# Mutating a minibinder against tRNA(adenine(34)) deaminase

The target is tRNA(adenine(34)) deaminase from saccharomyceta.

Target sequence: MSIKDTGSDHFKHMQEALEMATRHAEFLAIDEALKDQDSNNDVISECDLYVTVEPCVMCASALRQLRIRRVFFGCANDRFGGCGSVLWINQGPGPDPEYKCYPGFYREEAIMLLRKFYVQENEKAPVPHTKKVRELKYNIETMSYKHYVQSLEEFIQVYGKENKEIYINS

Starting binder: DYLVPAVILINEKNVLFISPTVAPDGSVIVNFRGDADSKRFSRKDREAIVEIAREMAEQLIEQR

Predicted starting complex, target first:
Amino acid sequence: MSIKDTGSDHFKHMQEALEMATRHAEFLAIDEALKDQDSNNDVISECDLYVTVEPCVMCASALRQLRIRRVFFGCANDRFGGCGSVLWINQGPGPDPEYKCYPGFYREEAIMLLRKFYVQENEKAPVPHTKKVRELKYNIETMSYKHYVQSLEEFIQVYGKENKEIYINS
Amino acid sequence: DYLVPAVILINEKNVLFISPTVAPDGSVIVNFRGDADSKRFSRKDREAIVEIAREMAEQLIEQR
Repeated sequence: MSIKDTGSDHFKHMQEALEMATRHAEFLAIDEALKDQDSNNDVISECDLYVTVEPCVMCASALRQLRIRRVFFGCANDRFGGCGSVLWINQGPGPDPEYKCYPGFYREEAIMLLRKFYVQENEKAPVPHTKKVRELKYNIETMSYKHYVQSLEEFIQVYGKENKEIYINS
Repeated sequence: DYLVPAVILINEKNVLFISPTVAPDGSVIVNFRGDADSKRFSRKDREAIVEIAREMAEQLIEQR
């Protein structure tokens, strides 16, 4: 069972992230983005991050040091994920504040994009790997949301009531 | 095609799009776009987020 798109902003932002991941990005030189007006606000601590793949341990630690507010992601990073897959860098003891991570927004699409990346992109590395038979796998294992969200109330607030059975049955 | 994580950073007032891509030599190039109507992030914050996006992409490229 997959999280259903409810049309909320979380789904819209993750859809935008997936589209950016699948397109050739138009080149933009952003010198205008360097015009800082000397705001003393801690803007990052008010920000949510939307990313197609779970941040690795190192990136999750850097995000915690930046005091990110929340992280939303599509699919797990099974080997190195720092937001639940390998370690929970976003929570637990430390000098920096914890942040919540919410998986599963367009999860199946994110998994398939990552799998396609590993089938195709290895051949473009500067030191090409030996060609081998790499099959694109289509099977997707289920996941539990109860490790990320501690109550049904929070789950409904983030994912929408249309998805509540996914939480209950996970 | 370059299929690496895309990153969007959003709050009420600011939107920053960060798009790591893989160059033909296999290195990671990070581009970003700001919303024309958003307040700008500080240079320090933008550089930190760009480095995180680069690390995310590089880790995925190295993963097997």

Every structure and binding outcome described here is predicted by computer, and none has been measured.

## Serine 19 to arginine

The first variant changes serine 19, on the binder's second strand, to arginine. The serine only grazes the target's Met20.

This variant comes out ahead of the starting design in the prediction and becomes the template on which further mutations are made. Arg19 hydrogen-bonds to the backbone of target residues Met20 and Arg23 and lies against Met20 and Phe27. Its length probably lets it cover nonpolar surface and reach backbone oxygens that serine cannot.

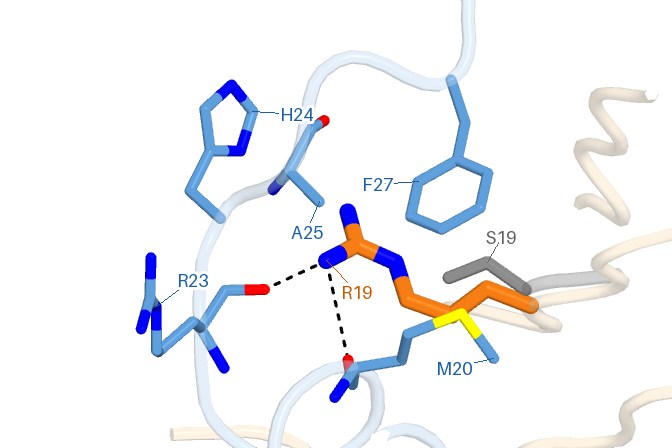
Serine 19 (gray) to arginine (orange), with target residues including Met20, Arg23 and Phe27 in blue. In every panel, a dashed line is a polar contact in that particular model; the discussion ignores those that don't recur across predictions.

## Leucine 9 to tryptophan

Leucine 9, on the binder's first strand, rests against the target's Cys47 and Leu49. Here it becomes tryptophan.

Computed binding goes down, so the template stays. Trp9 touches the target's Glu16 and Tyr50 instead, while the binder's Val7 loses target Leu49 and its Ile8 loses target Met20. The ring seems too large for the leucine's place, unsettling its neighbors along the strand.

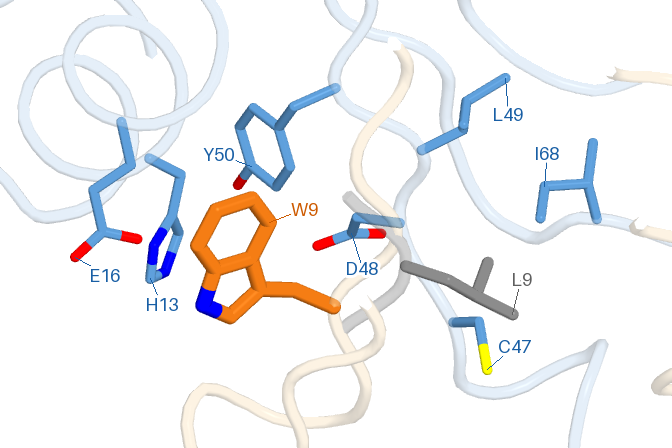
Leucine 9 to tryptophan, near target residues Glu16, Cys47, Leu49 and Tyr50.

## Valine 7 to isoleucine

On the same strand, valine 7 contacts the target's Leu49 and Val51. The mutation to isoleucine adds one carbon.

The prediction is essentially unchanged, and the template keeps valine. Ile7 meets the same target residues, suggesting that either branched, nonpolar side chain serves here.

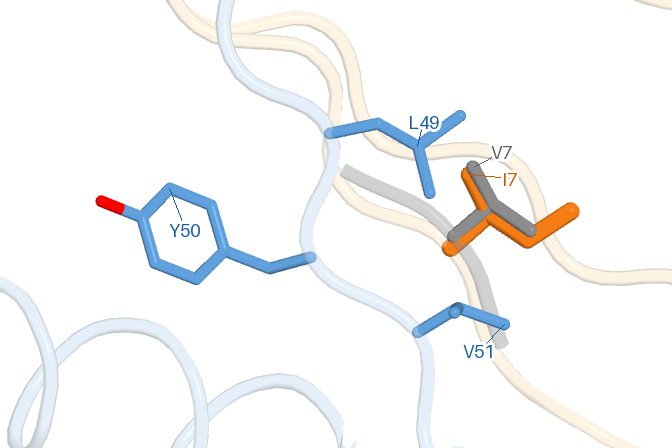
Valine 7 to isoleucine, beside target residues Leu49, Tyr50 and Val51.

## Phenylalanine 32 to arginine

This variant changes phenylalanine 32, which sits on the binder's third strand against the target's Asp31, to arginine.

It scores below the template and is dropped. Arg32 touches the target's Ala33 and forms no salt bridge, despite the acidic residues nearby. The binder's Phe41 also loses target Val43. The aromatic ring may support local packing in a way that a flexible, charged chain does not.

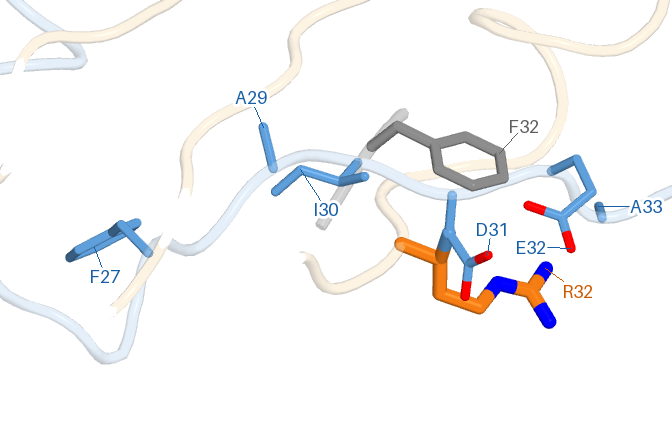
Phenylalanine 32 to arginine, with target residues Ile30, Asp31, Glu32 and Ala33.

## Isoleucine 8 to leucine, isoleucine 52 to histidine, glutamine 63 to asparagine

Three binder residues change together: isoleucine 8 to leucine, isoleucine 52 to histidine and glutamine 63 to asparagine. Ile8 pairs its backbone with the target's Tyr50 and covers Glu16, Ala17 and Met20. In the binder's helix, Ile52 nestles among the target's Cys59, Ala62, Leu63 and Leu66, while Gln63 contacts target Phe80 and hydrogen-bonds to Tyr118.

The variant falls far behind in the prediction and is discarded. It cannot be placed reliably on the target, so there are no new contacts to interpret. A polar histidine in a nonpolar patch is a plausible problem, but the three effects cannot be separated.

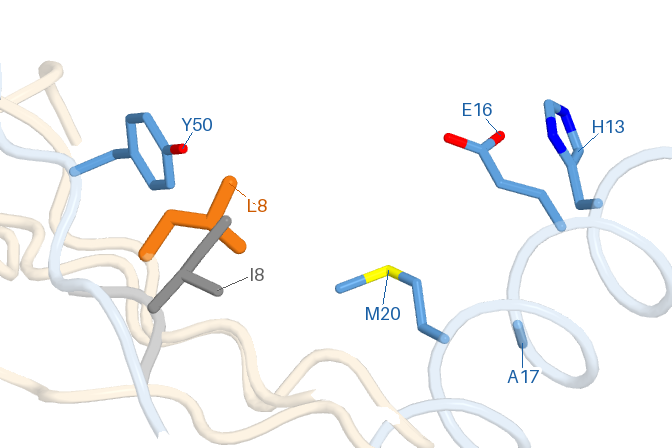
Isoleucine 8 to leucine, with target residues Glu16, Ala17, Met20 and Tyr50.

## Alanine 6 to proline, leucine 60 to lysine, arginine 64 to proline

This variant combines alanine 6 to proline, leucine 60 to lysine and arginine 64 to proline. Ala6, just before the binder's first strand, fits against the target's Ala17, Met20 and Ala21 and hydrogen-bonds through its backbone to Thr52. The helical Leu60 touches target Val53, and the terminal Arg64 lies on target Phe117 and Tyr118.

Computed binding drops sharply, and the template is retained. The modelled position of the binder is too uncertain to read. Proline lacks the backbone hydrogen that position 6 may need, and lysine brings charge to a nonpolar contact, but this variant cannot apportion the loss.

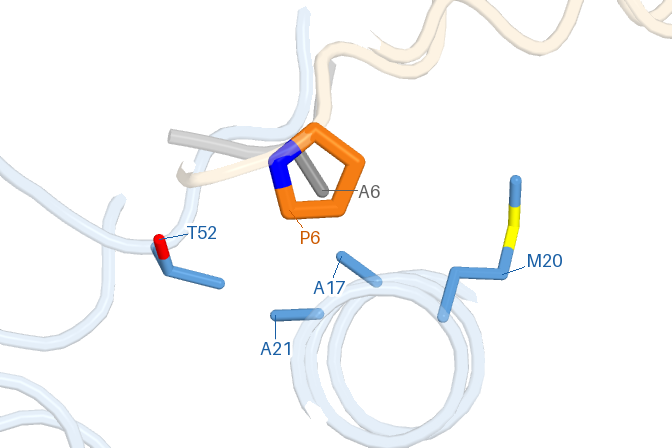
Alanine 6 to proline, with target residues Ala17, Met20, Ala21 and Thr52.

## Leucine 60 to lysine

Now leucine 60, the helix residue that meets the target's Val53, changes to lysine on its own.

The variant scores far below the template and is set aside. The binder shifts, with Lys60 touching target Phe80 and making a backbone hydrogen bond with Asn77. Along the binder's helix, Ile49, Ile52 and Met56 lose the target's Leu66, Cys59 and Pro55, respectively. The charge apparently cannot settle where leucine did, so this mutation could by itself explain much of the preceding variant's loss.

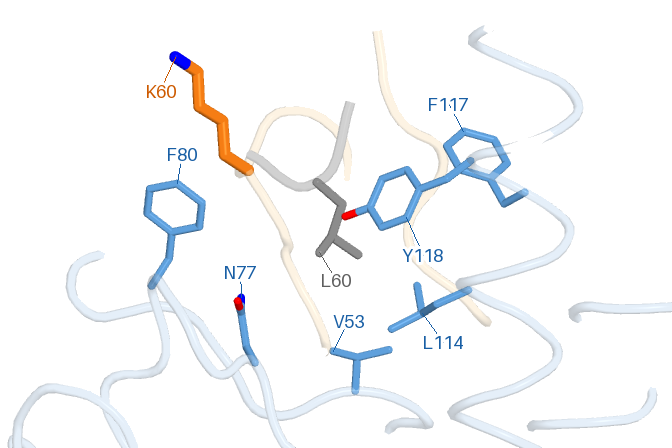
Leucine 60 to lysine, among target residues Val53, Asn77 and Phe80.

## Arginine 33 to aspartate

Arginine 33, on the binder's third strand, lies against the target's Phe27 and Ile30. The mutation replaces it with aspartate.

In the prediction this variant comes out behind, and arginine stays. Asp33 keeps no consistent contact with the target. It is probably too short to cover these nonpolar residues, and its negative charge may suit the acidic surroundings poorly.

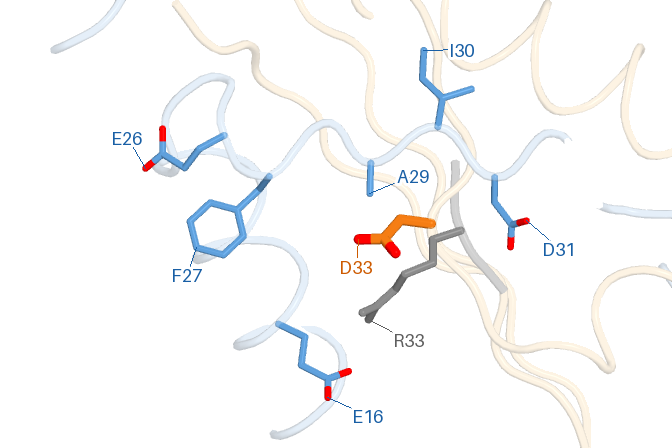
Arginine 33 to aspartate, with target residues Glu26, Phe27, Ile30 and Asp31.

## Leucine 60 to phenylalanine

Leucine 60, the binder's contact with target Val53, is changed to phenylalanine.

Computed binding goes down, though less than with lysine, and the template stands. Phe60 keeps Val53 and also reaches the target's Leu114 and Phe117, but the binder's Val7 and Ile8 lose target Leu49 and Met20. The added bulk may be accommodated at the expense of the first strand. Taken together, the substitutions suggest that this site prefers a medium-sized nonpolar residue.

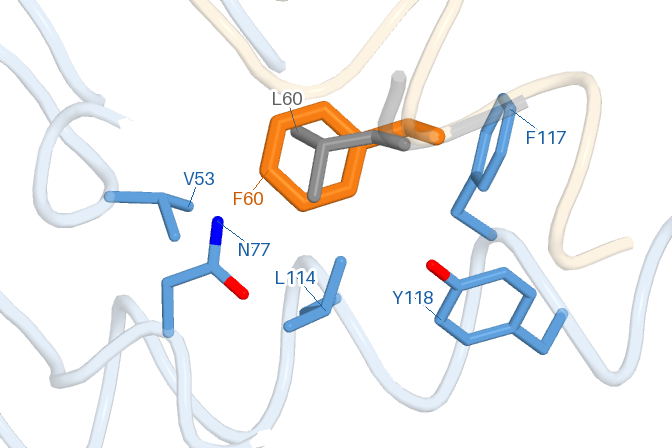
Leucine 60 to phenylalanine, with target residues Val53, Leu114 and Phe117.

## Leucine 3 to tyrosine

In the binder's opening loop, leucine 3 touches the target's Ala21 and Leu113. This variant makes it tyrosine.

It scores below the template in the prediction and is not kept. Tyr3 exchanges both contacts for the target's Phe117. The larger, flatter side chain may not fit the space that leucine occupies.

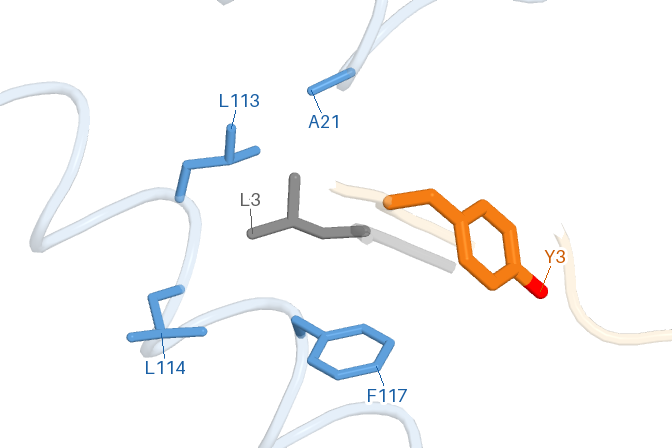
Leucine 3 to tyrosine, near target residues Ala21, Leu113 and Phe117.

## Isoleucine 8 to histidine

The next mutation is isoleucine 8 to histidine. This first-strand residue covers the target's Glu16, Ala17 and Met20 and pairs its backbone with Tyr50.

The variant comes out behind in the prediction, leaving the template as it is. His8 preserves those contacts and adds a hydrogen bond to the backbone of target His13, so the contacts alone do not explain the loss. Burying a polar ring may cost more than the new bond returns, and isoleucine is also better suited to a strand.

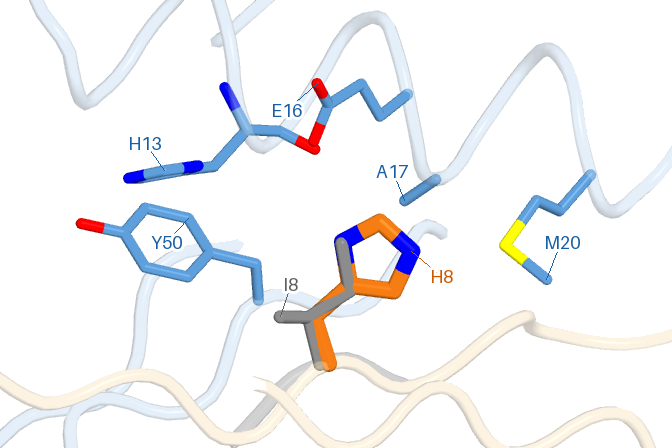
Isoleucine 8 to histidine, with target residues His13, Glu16, Ala17, Met20 and Tyr50.

## Valine 7 to isoleucine, isoleucine 10 to threonine, glutamine 63 to methionine

Here the binder takes valine 7 to isoleucine, isoleucine 10 to threonine and glutamine 63 to methionine. Val7 contacts the target's Leu49 and Val51, and Ile10 touches target His13 while pairing its backbone with Asp48. Gln63 rests on target Phe80 and Tyr118, hydrogen-bonding to the latter.

Computed binding goes up, and all three mutations join Arg19 in the new template. Ile7 keeps the valine's partners, and Thr10 keeps the isoleucine's while adding target Tyr50. Met63 gives up the hydrogen bond but lies against the target's Arg79, Phe80 and Tyr118, an aromatic-rich setting that often suits methionine. Elsewhere, the binder's Asn14 gains a hydrogen bond to target Asp42, and its Arg40 forms backbone bonds with target Asn41 and Asp42.

Since Ile7 made little difference alone, the gain more likely involves position 10, position 63 or the combination.

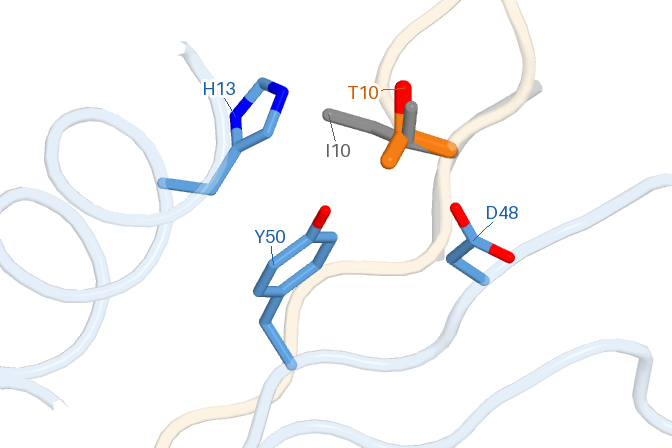
Isoleucine 10 to threonine, beside target residues His13, Asp48 and Tyr50.

## Arginine 40 to serine

Arginine 40, in the loop before the binder's helix, lies against the target's Asp42 and makes backbone hydrogen bonds with Asn41 and Asp42. It becomes serine.

This variant scores below the template and is dropped. Ser40 still hydrogen-bonds to Asp42 and adds a backbone bond with target Ser39, though the bond to Asn41 is gone. The contacts offer no clear explanation, but losing a positive charge beside an acidic stretch of the target may matter.

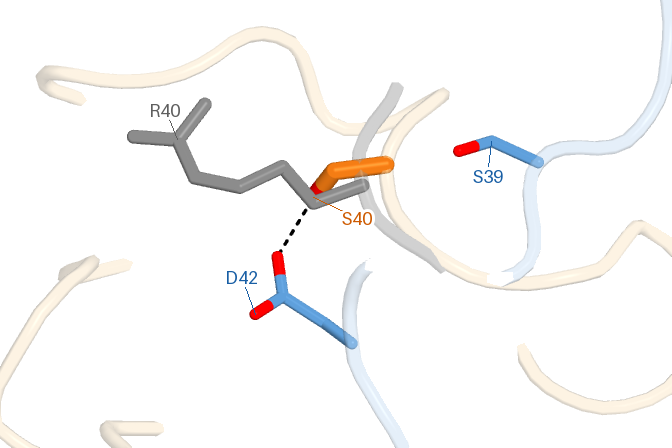
Arginine 40 to serine, with target residues Ser39 and Asp42.

## Arginine 40 to glutamate

The same binder residue, with its backbone bonds to target Asn41 and Asp42, now changes from arginine to glutamate.

Computed binding falls, so Arg40 remains. Glu40 merely brushes the target's Asn40 and Val43, and the binder's Asn14 and Phe41 both lose target Asp42. Repulsion between like charges is a likely contributor, and both substitutions fit a preference for positive charge here.

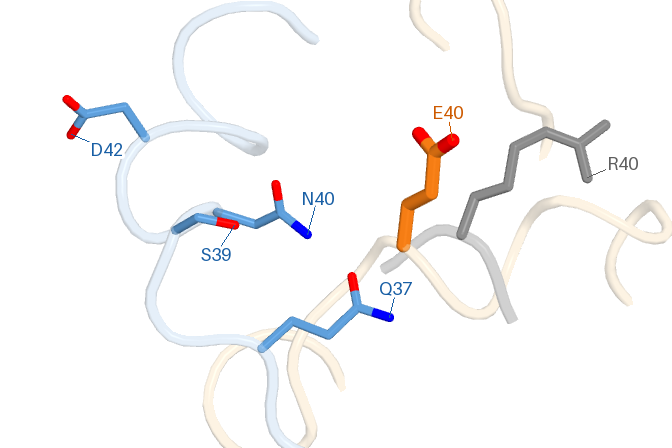
Arginine 40 to glutamate, near target residues Ser39, Asn40 and Asp42.

## Threonine 10 to glutamine, phenylalanine 32 to isoleucine, serine 42 to histidine

This variant brings together threonine 10 to glutamine, phenylalanine 32 to isoleucine and serine 42 to histidine. Thr10 touches the target's His13 and Tyr50 and pairs with Asp48, and Phe32 contacts target Ile30. Ser42, in a binder loop, only skims the target's Asp38 and Asn40.

The combination comes out behind in the prediction, and none of it is kept. Gln10 loses Tyr50, Ile32 just grazes target Glu32, and His42 makes only glancing contact with target Ser39. The binder's Arg19 and Arg33 both come away from target Phe27. Thinner packing may explain the decline, though no single mutation can be blamed.

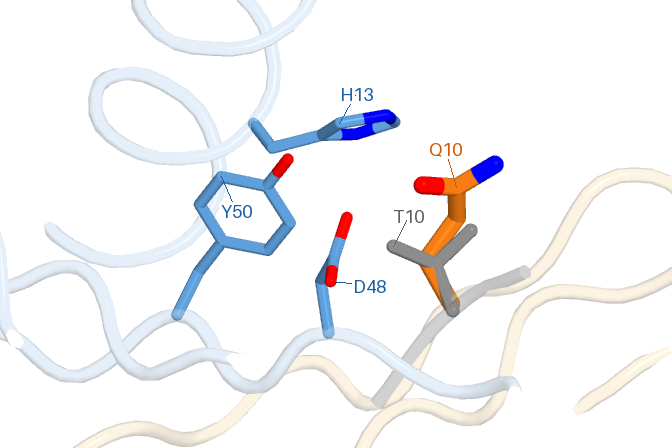
Threonine 10 to glutamine, with target residues His13, Asp48 and Tyr50.

## Aspartate 45 to tryptophan

Aspartate 45, early in the binder's helix, rests against the target's Ile44. The mutation makes it tryptophan.

Computed binding goes down steeply, and the variant is discarded. Trp45 touches Ile44 without finding another partner, and the hydrogen bonds from binder Asn14 to target Asp42 and from binder Arg40 to target Asn41 disappear. These changes hardly account for so large a drop. The ring may crowd the site, or the helix may miss an acidic residue near its start, where negative charge is often stabilizing.

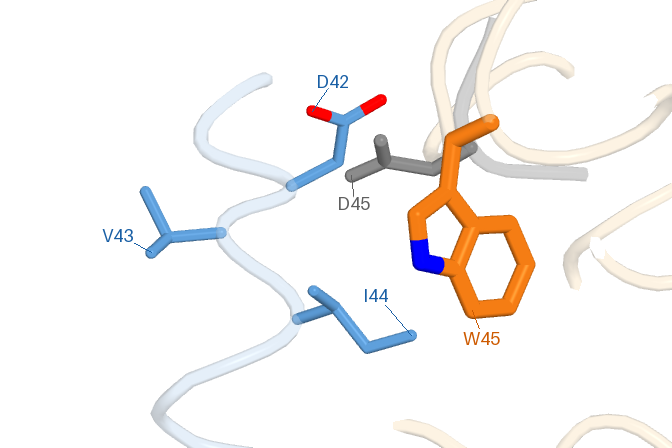
Aspartate 45 to tryptophan, near target residues Asp42, Val43 and Ile44.

## Alanine 48 to proline

A turn further along the binder's helix, alanine 48 touches the target's Leu66. It changes to proline.

The variant scores above the template in the prediction and replaces it. Pro48 keeps the Leu66 contact, and the binder's Asn11 regains target Glu46. The Asn14 and Arg40 bonds lost with Trp45 are lost here too, so they appear dispensable. Proline often disrupts helices, and the contacts do not clearly explain the gain, although its compact ring may sit well against leucine.

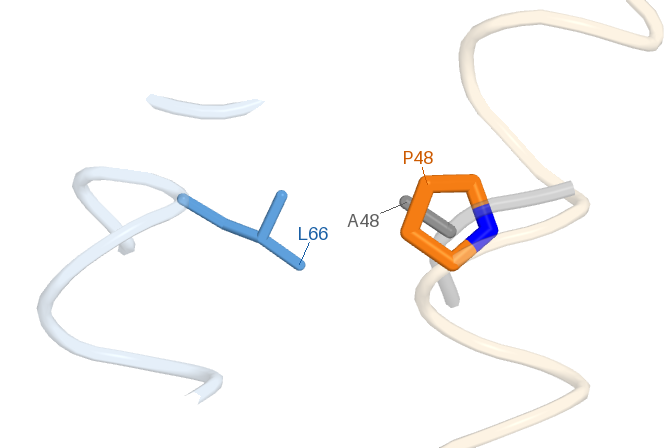
Alanine 48 to proline, beside target residue Leu66.

## The final design and what the target favors

This last template is the best design overall. It carries Ile7, Thr10, Arg19, Pro48 and Met63, and comes out far ahead of the start in the prediction, with a confidently modelled interface.

Final binder: DYLVPAIILTNEKNVLFIRPTVAPDGSVIVNFRGDADSKRFSRKDREPIVEIAREMAEQLIEMR

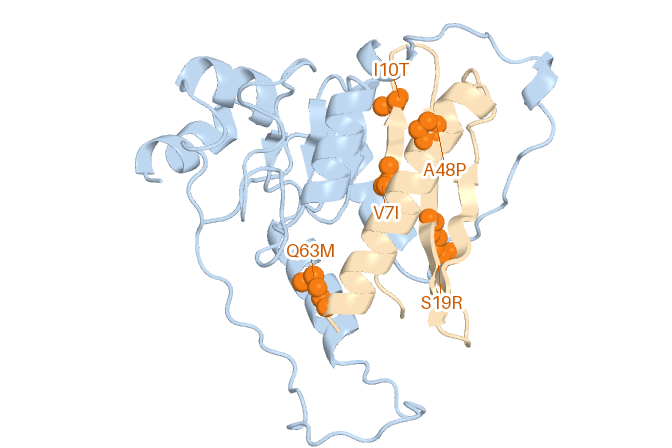
The final complex, with the target in pale blue, the binder in pale orange and the side chains that differ from the start as orange spheres.

The predictions favor a binder whose residues 6 to 10 run alongside the target's strand, with backbone bonds to Thr52, Tyr50 and Asp48. Ala6 sits here, followed by valine or isoleucine at 7, isoleucine at 8 and leucine at 9. Threonine at 10 is supported only as part of a combination.

The binder's helix supplies the other main contact surface. It presents Pro48 and Ile49 to the target's Leu66, Ile52 and Met56 to the patch around Cys59, Leu60 to Val53, and Met63 to Phe80 and Tyr118. Methionine at 63 was likewise tested only with other mutations.

Around this core, the predictions favor arginine at binder positions 19 and 33, where it reaches the target's Phe27, and at 40, near target Asp42. They also favor keeping Leu3, Phe32 and Asp45. They argue against the bulky aromatics tried at 3, 9, 45 and 60, histidine at 8, positive charge at 32 or 60, and negative charge at 33 or 40. An extra contact or hydrogen bond is not enough to raise computed binding if the side chain fits its site poorly.